The target is a protein from Alienimonas that contains a signal transduction histidine kinase dimerisation/phosphoacceptor domain, and the sequence used here may be one domain of it.

Target sequence: MSLPPASPDPDRLRQLGHDVKTYLGIVTMGLELLPALRDDPAQFDAMLAEIRSEGIAPLRELVAELAGDAAA

The binder is a 121-residue nanobody (VHH), numbered sequentially along its chain and not by an antibody scheme.

Starting design: QVQLVESGGGLVQAGGSLRLSCAASGFISEPSWTHWYRQAPGKEREWVAAISYDGRSKHYADSVKGRFTISRDNAKNTVYLQMNSLKPEDTAVYYCNVAQWGEDLGVEDYWGQGTQVTVSA

Folding the sequences together gives this model.
Amino acid sequence: MSLPPASPDPDRLRQLGHDVKTYLGIVTMGLELLPALRDDPAQFDAMLAEIRSEGIAPLRELVAELAGDAAA
Amino acid sequence: QVQLVESGGGLVQAGGSLRLSCAASGFISEPSWTHWYRQAPGKEREWVAAISYDGRSKHYADSVKGRFTISRDNAKNTVYLQMNSLKPEDTAVYYCNVAQWGEDLGVEDYWGQGTQVTVSA
């Protein structure tokens, strides 16, 4: 039996804004490095995987949390 | 504001080693990358290596892979480039660059003044 979600508070909203900016930065700066790696497929693929796991995936989780919070 | 000072350059014989340092003053925010670039006389600047702020992601240009190692010590706010098996083709001014994510959602670039590496045959 899960408890109902806690009400949002201003510190949570501030943390969400910080997290969105951070993950966007990870994606943006990773993409900027890719051209330097174009002739090394292993490093190119590793950088892509990092962009996905450290930037895109956490952003998707935040969006899913916000959509679930709005539905609740 | 971030200021960067490179050191450790010099004259070395082919096959020798040098260790470059890039000491940062000021606050470096995450996410950020520190890069080494080099520029030989009459040539365009070329990328050499990169390291993420937490040190867990490292990348190298093909021309230096296996010979150069990038590392960092965040307690000293310093990034290192260990250069082994040096060749005359490695002769260049080496520049440190920090690229960091700014509060205005843009990339801020900071550059050092460079340090000369000369590899004699």

The site is largely helical, running from the target's H18 to E50. Its hydrophobic residues include M29, L33, L37 and M47, and its charged ones K21, E32, E50 and the loop residue D40. The starting nanobody meets it with all three CDRs and part of the framework. All structures, and the effect of every swap, are inferred from computational predictions and not measured.

The first mutant, S57R, is a predicted loss for binding. In CDR2, the binder's S57 hydrogen bonds to the target's E50, whereas arginine packs against that glutamate and forms a salt bridge. The binder's W33 and V107 also make new contacts with the target's M29. These apparent gains do not explain the result, although a long, flexible side chain may be costly where a short one already reaches.

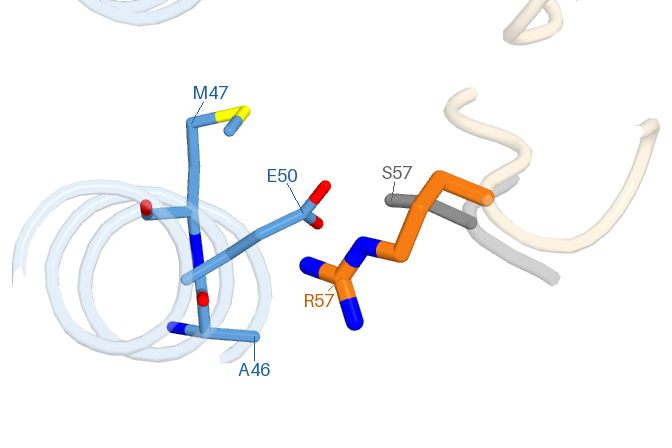
S57R near the target's A46, M47 and E50, with the old side chain in gray, the new one in orange and target residues in blue. Dashes in these pictures mark polar contacts in a single prediction; some don't hold up in repeat predictions, and the text doesn't count them.

The S57G mutant probably binds less strongly than the starting design, according to the prediction. Glycine removes the hydroxyl that bonds to the target's E50 and makes the backbone more flexible. The complex cannot be placed reliably, so its contacts are unknown. Taken together, the two swaps suggest that a short polar side chain suits this position, and serine stays.

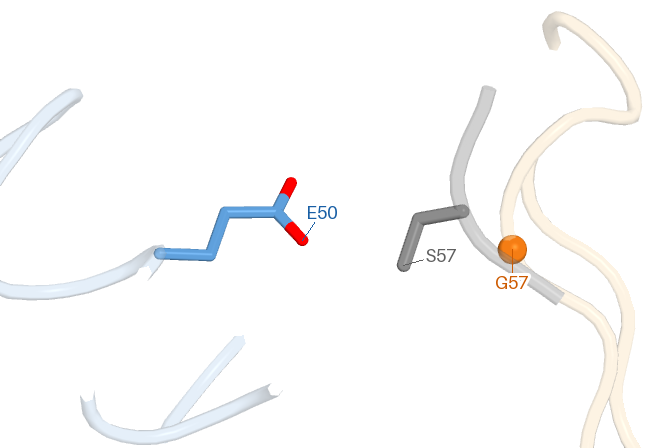
S57G beside the target's E50.

Examined in silico, K58N appears to make little difference. Lysine and asparagine alike only graze the target's Q43 from this CDR2 position, so the charge probably has little to do at the interface. The binder's V107 again settles against the target's M29, without evident benefit. The starting design remains the running best.

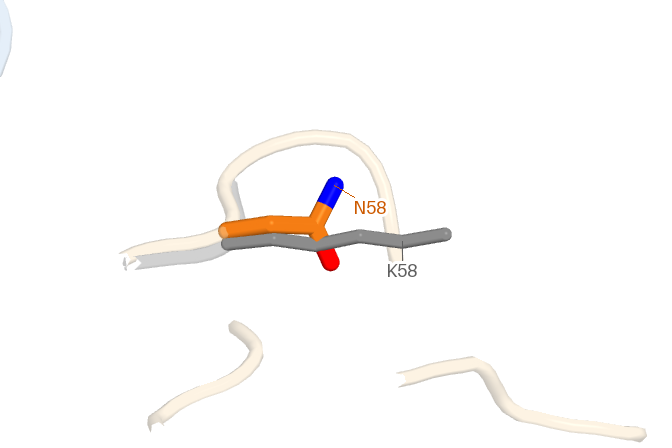
K58N, with no target residue near enough to be drawn.

According to the model, E103D+D109H probably enhances recognition of the target. Both swaps lie in CDR3. The binder's E103 only brushes the target's K21, and the shorter aspartate has no persistent contact. At position 109, histidine replaces an unengaged aspartate and hydrogen bonds to the target's E32, while the binder's V107 packs against the target's M29. Exchanging an acid for a hydrogen bond donor near a glutamate is a plausible source of the gain, but the swaps are not tested separately. Both are carried into the new running best.

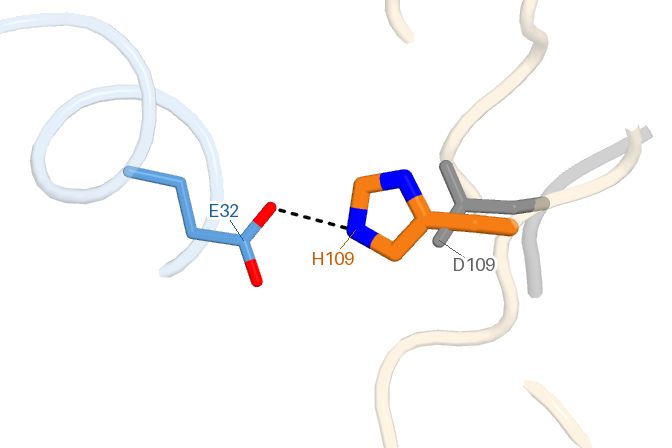
D109H beside the target's E32.

The model indicates that P31S weakens the interface of this running best. The binder's P31, in CDR1, lies against the target's T22, G25, I26 and M29, whereas serine only skims K21, G25 and M29. The binder's E30 gains a hydrogen bond to the target's H18, and its K65 packs against Q43. However, the binder's W33 and A50 lose the target's L33, and its H59 loses L37. In this background, the swap seems to shift the nanobody away from the hydrophobic patch, and it is discarded.

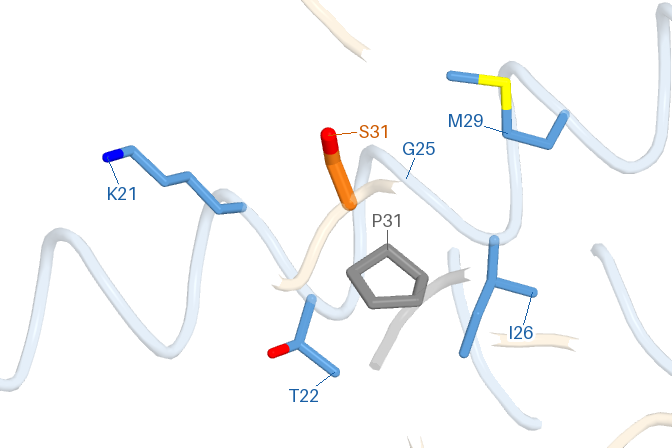
P31S among the target's K21, T22, G25, I26 and M29.

L105F can be classed as neutral for predicted binding. Leucine and phenylalanine both pack against the target's K21 from CDR3, and in the mutant the binder's D103 also forms a salt bridge with that lysine. Neither the ring nor the charge pair brings a net gain, perhaps because this contact is exposed to solvent. Leucine is retained.

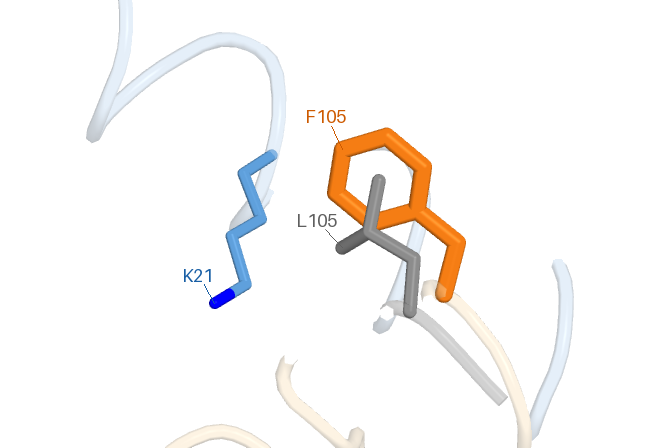
L105F against the target's K21.

The W33R mutant is expected to bind more strongly than the running best. The binder's W33, in CDR1, packs against the target's M29, L33 and M47. Arginine gives up M29 but keeps L33 and M47 and adds a salt bridge to the target's E50, while the binder's E30 comes to rest on the target's T22. Arginine plausibly suits a hydrophobic patch bordered by an acid, since its aliphatic stem can pack while its charged tip reaches the carboxylate. W33R joins E103D+D109H in the running best.

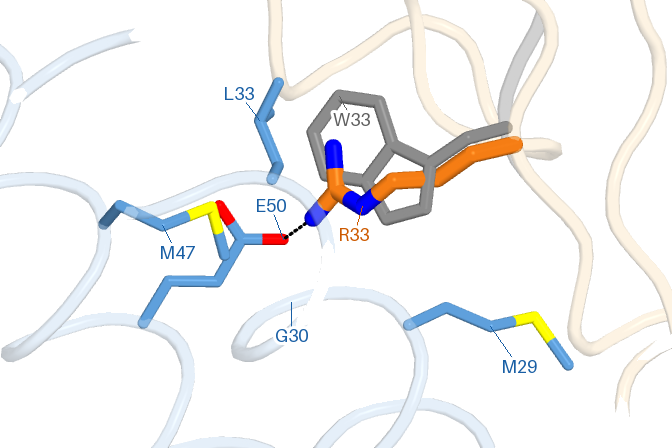
W33R among the target's M29, G30, L33, M47 and E50.

Assessed computationally, W101L+H109D looks like a step down. The binder's W101, in CDR3, spans the target's K21, L24, G25, T28 and M29 and hydrogen bonds to the backbone of K21. Leucine keeps most of that packing, but it loses M29 and has no donor for the bond. Aspartate at 109 gives up the hydrogen bond to the target's E32, and the binder's E30 leaves T22. Either swap could account for the decline, and neither is kept.

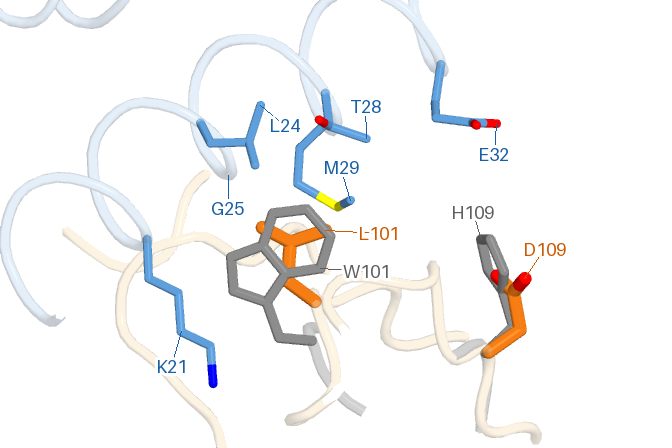
W101L+H109D with the target's K21, L24, G25, T28, M29 and E32.

In the model, P31K severely impairs recognition of the target. In the current running best, the binder's P31 packs against the target's K21, T22 and G25, and lysine retains only T22. The binder's E30 also loses T22, and its W101 loses the target's M29. A long, charged side chain probably fits poorly so close to the helix, and the positive charge of the target's K21 may add repulsion.

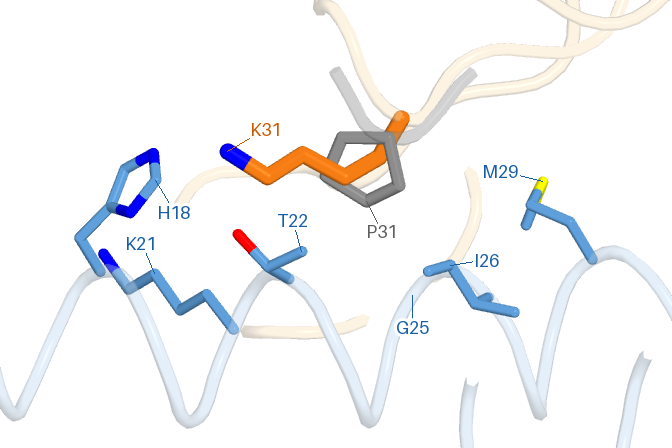
P31K among the target's H18, K21, T22, G25, I26 and M29.

The prediction for W101Y+H109N is a much weaker interface. Tyrosine, like leucine, covers the target's K21, L24, G25 and T28 but misses M29 and the backbone bond to K21. Asparagine does not hold the target's E32, and the contact between the binder's E30 and the target's T22 disappears. A different aromatic ring thus fails to reproduce the indole's contacts, although the size of the loss cannot be assigned to position 101 alone.

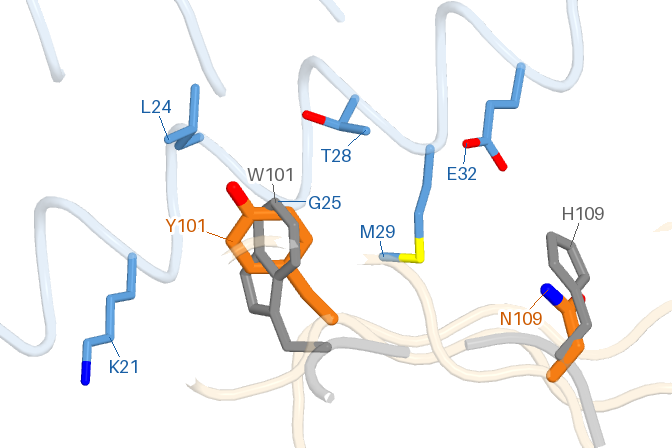
W101Y+H109N with the target's K21, L24, G25, T28, M29 and E32.

S32F+L105P counts as a setback for predicted binding. At position 32 in CDR1, phenylalanine makes only the same glancing contact with the target's M29 as serine. Proline at 105 abandons the target's K21, and the binder's W101 loses both its backbone bond to K21 and its packing on M29. The binder's E30 leaves T22 as well. New contacts from the binder's P31 to I26, and from its V107 to T28 and E32, do not compensate. Proline may distort CDR3, but the phenylalanine could also be responsible.

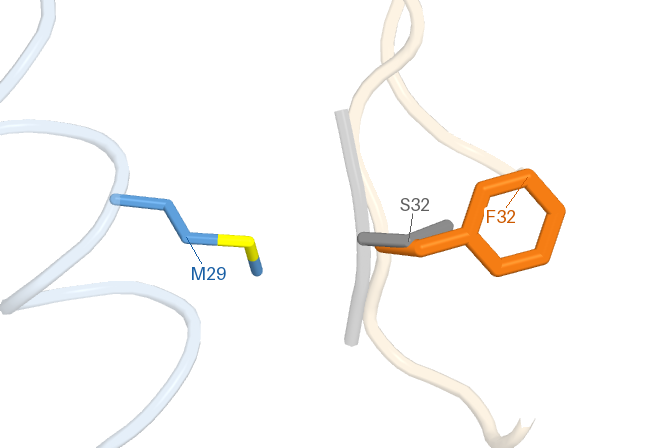
S32F near the target's M29.

The H35R+H109N mutant is likewise predicted to bind less strongly. The binder's H35, in CDR1, lies at the fringe of the target's L33. Arginine also comes near the target's E32 but forms no salt bridge, while asparagine at 109 loses the hydrogen bond to that glutamate. The binder's P31 picks up the target's I26. The result is consistent with a useful role for H109, though an ill-fitting arginine would explain it too.

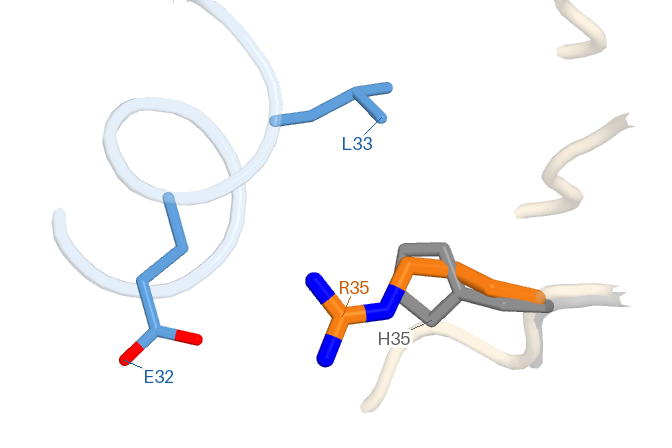
H35R near the target's E32 and L33.

Evaluated in silico, R33Y+H109D appears to be a large step down. Tyrosine packs against the target's M29 and L33, but gives up M47 and the salt bridge to E50. Aspartate at 109 again fails to engage the target's E32, and the binder's P31 gains I26 as its E30 loses T22. The mutant therefore lets go of two target glutamates at once, which probably explains the size of the loss without revealing each swap's share.

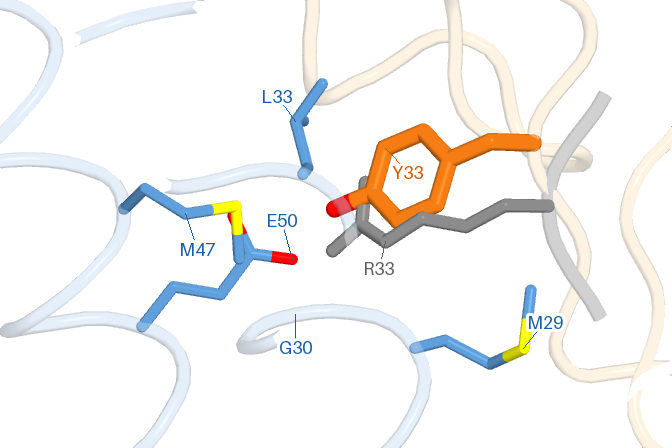
R33Y among the target's M29, G30, L33, M47 and E50.

By the model's account, P31D probably impairs recognition. Of the proline's contacts with the target's K21, T22 and G25, aspartate keeps only G25, and the binder's L105 also loses K21. No salt bridge forms with that nearby lysine. Since both charges fare poorly at position 31, the likely requirement is a snug, uncharged side chain.

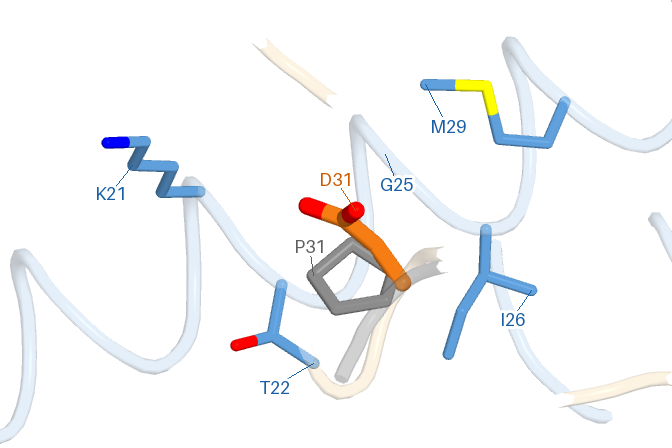
P31D among the target's K21, T22, G25, I26 and M29.

The model suggests that S32L greatly weakens the interface. Where the binder's S32 hardly reaches the target's M29, leucine packs against both G25 and M29, and the binder's A99 also gains M29. In exchange, the binder's E30 loses the target's T22, and its P31 loses T22 and G25. The added bulk appears to lever the neighbouring CDR1 residues off the helix. Together with the phenylalanine mutant, this argues for keeping position 32 small.

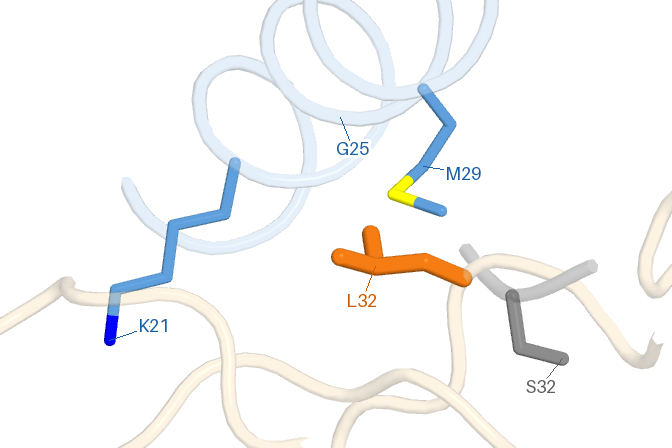
S32L near the target's K21, G25 and M29.

P31S, now made in the running best that carries R33, ranks as a gain for predicted binding. Proline contacts the target's K21, T22 and G25, whereas serine packs against T22, G25 and I26. This time the binder keeps its hold on the target's L33 and L37. The two backgrounds in which P31S is tested differ only by W33R, so its effect depends on position 33. One possibility is that arginine, anchored to the target's E50, keeps CDR1 in place once the proline's rigidity is gone. P31S is carried forward.

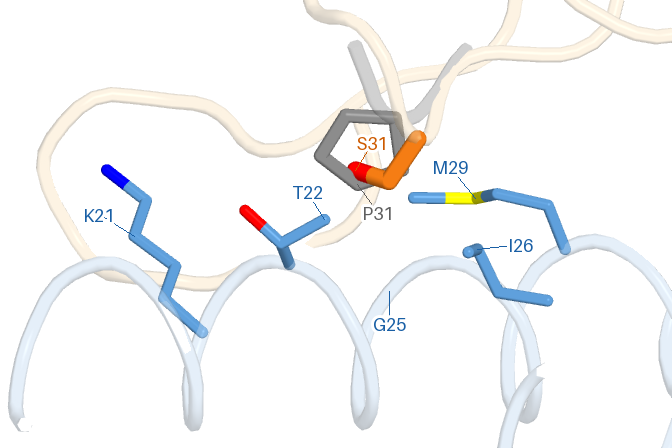
P31S among the target's K21, T22, G25, I26 and M29.

The R33K+A50L mutant is expected to bind far less strongly. In the running best, the binder's R33 packs against the target's L33 and M47 and pairs with E50, while its A50, in CDR2, also touches L33. The mutant yields no dependable arrangement of the complex, so contacts cannot explain the loss. Lysine may be too short to replace arginine, or leucine may crowd the space that alanine fills.

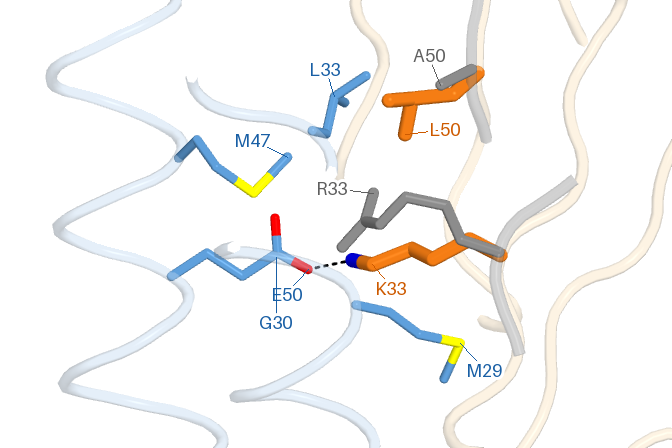
R33K+A50L with the target's M29, G30, L33, M47 and E50.

The best design overall is therefore P31S+W33R+E103D+D109H. Its modelled interface is confident, and its predicted binding is far better than that of the starting design.

Final design: QVQLVESGGGLVQAGGSLRLSCAASGFISESSRTHWYRQAPGKEREWVAAISYDGRSKHYADSVKGRFTISRDNAKNTVYLQMNSLKPEDTAVYYCNVAQWGDDLGVEHYWGQGTQVTVSA

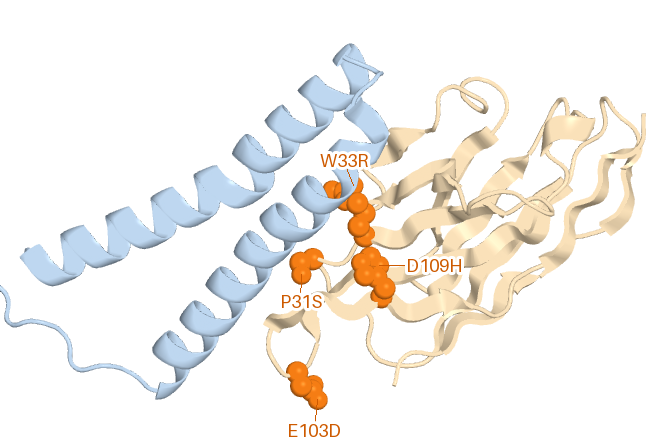
The final complex, with the target in pale blue, the binder in pale orange and the side chains that differ from the start as orange spheres.

For this target, the predictions favor hydrophobic packing along the helices, bordered by well-placed polar contacts. The target's L33, L37 and M47 are covered collectively by the binder's R33, W47, A50 and H59, and its surface from K21 to M29 takes the binder's W101, supported by L105 and V107. At position 33 the preference is for arginine, which both packs and pairs with the target's E50, and at 57 for a serine that bonds to the same glutamate. Tryptophan at 101 and histidine at 109, facing the target's E32, also appear worth keeping, though both are only tested alongside other swaps. The binder's H59 and Y60 bond to the target's Q43, and its K65 pairs with D40, in every case inherited from the starting design.

Where CDR1 approaches the target's T22, G25 and I26, the predictions favor small, uncharged residues, with serine preferred at 31 only once R33 is present. Position 58 tolerates asparagine, and 105 phenylalanine. The choices to avoid are a charge at 31, bulk at 32, and glycine or arginine at 57. An added salt bridge or hydrophobic contact does not by itself improve predicted binding, particularly when it displaces contacts the binder already makes.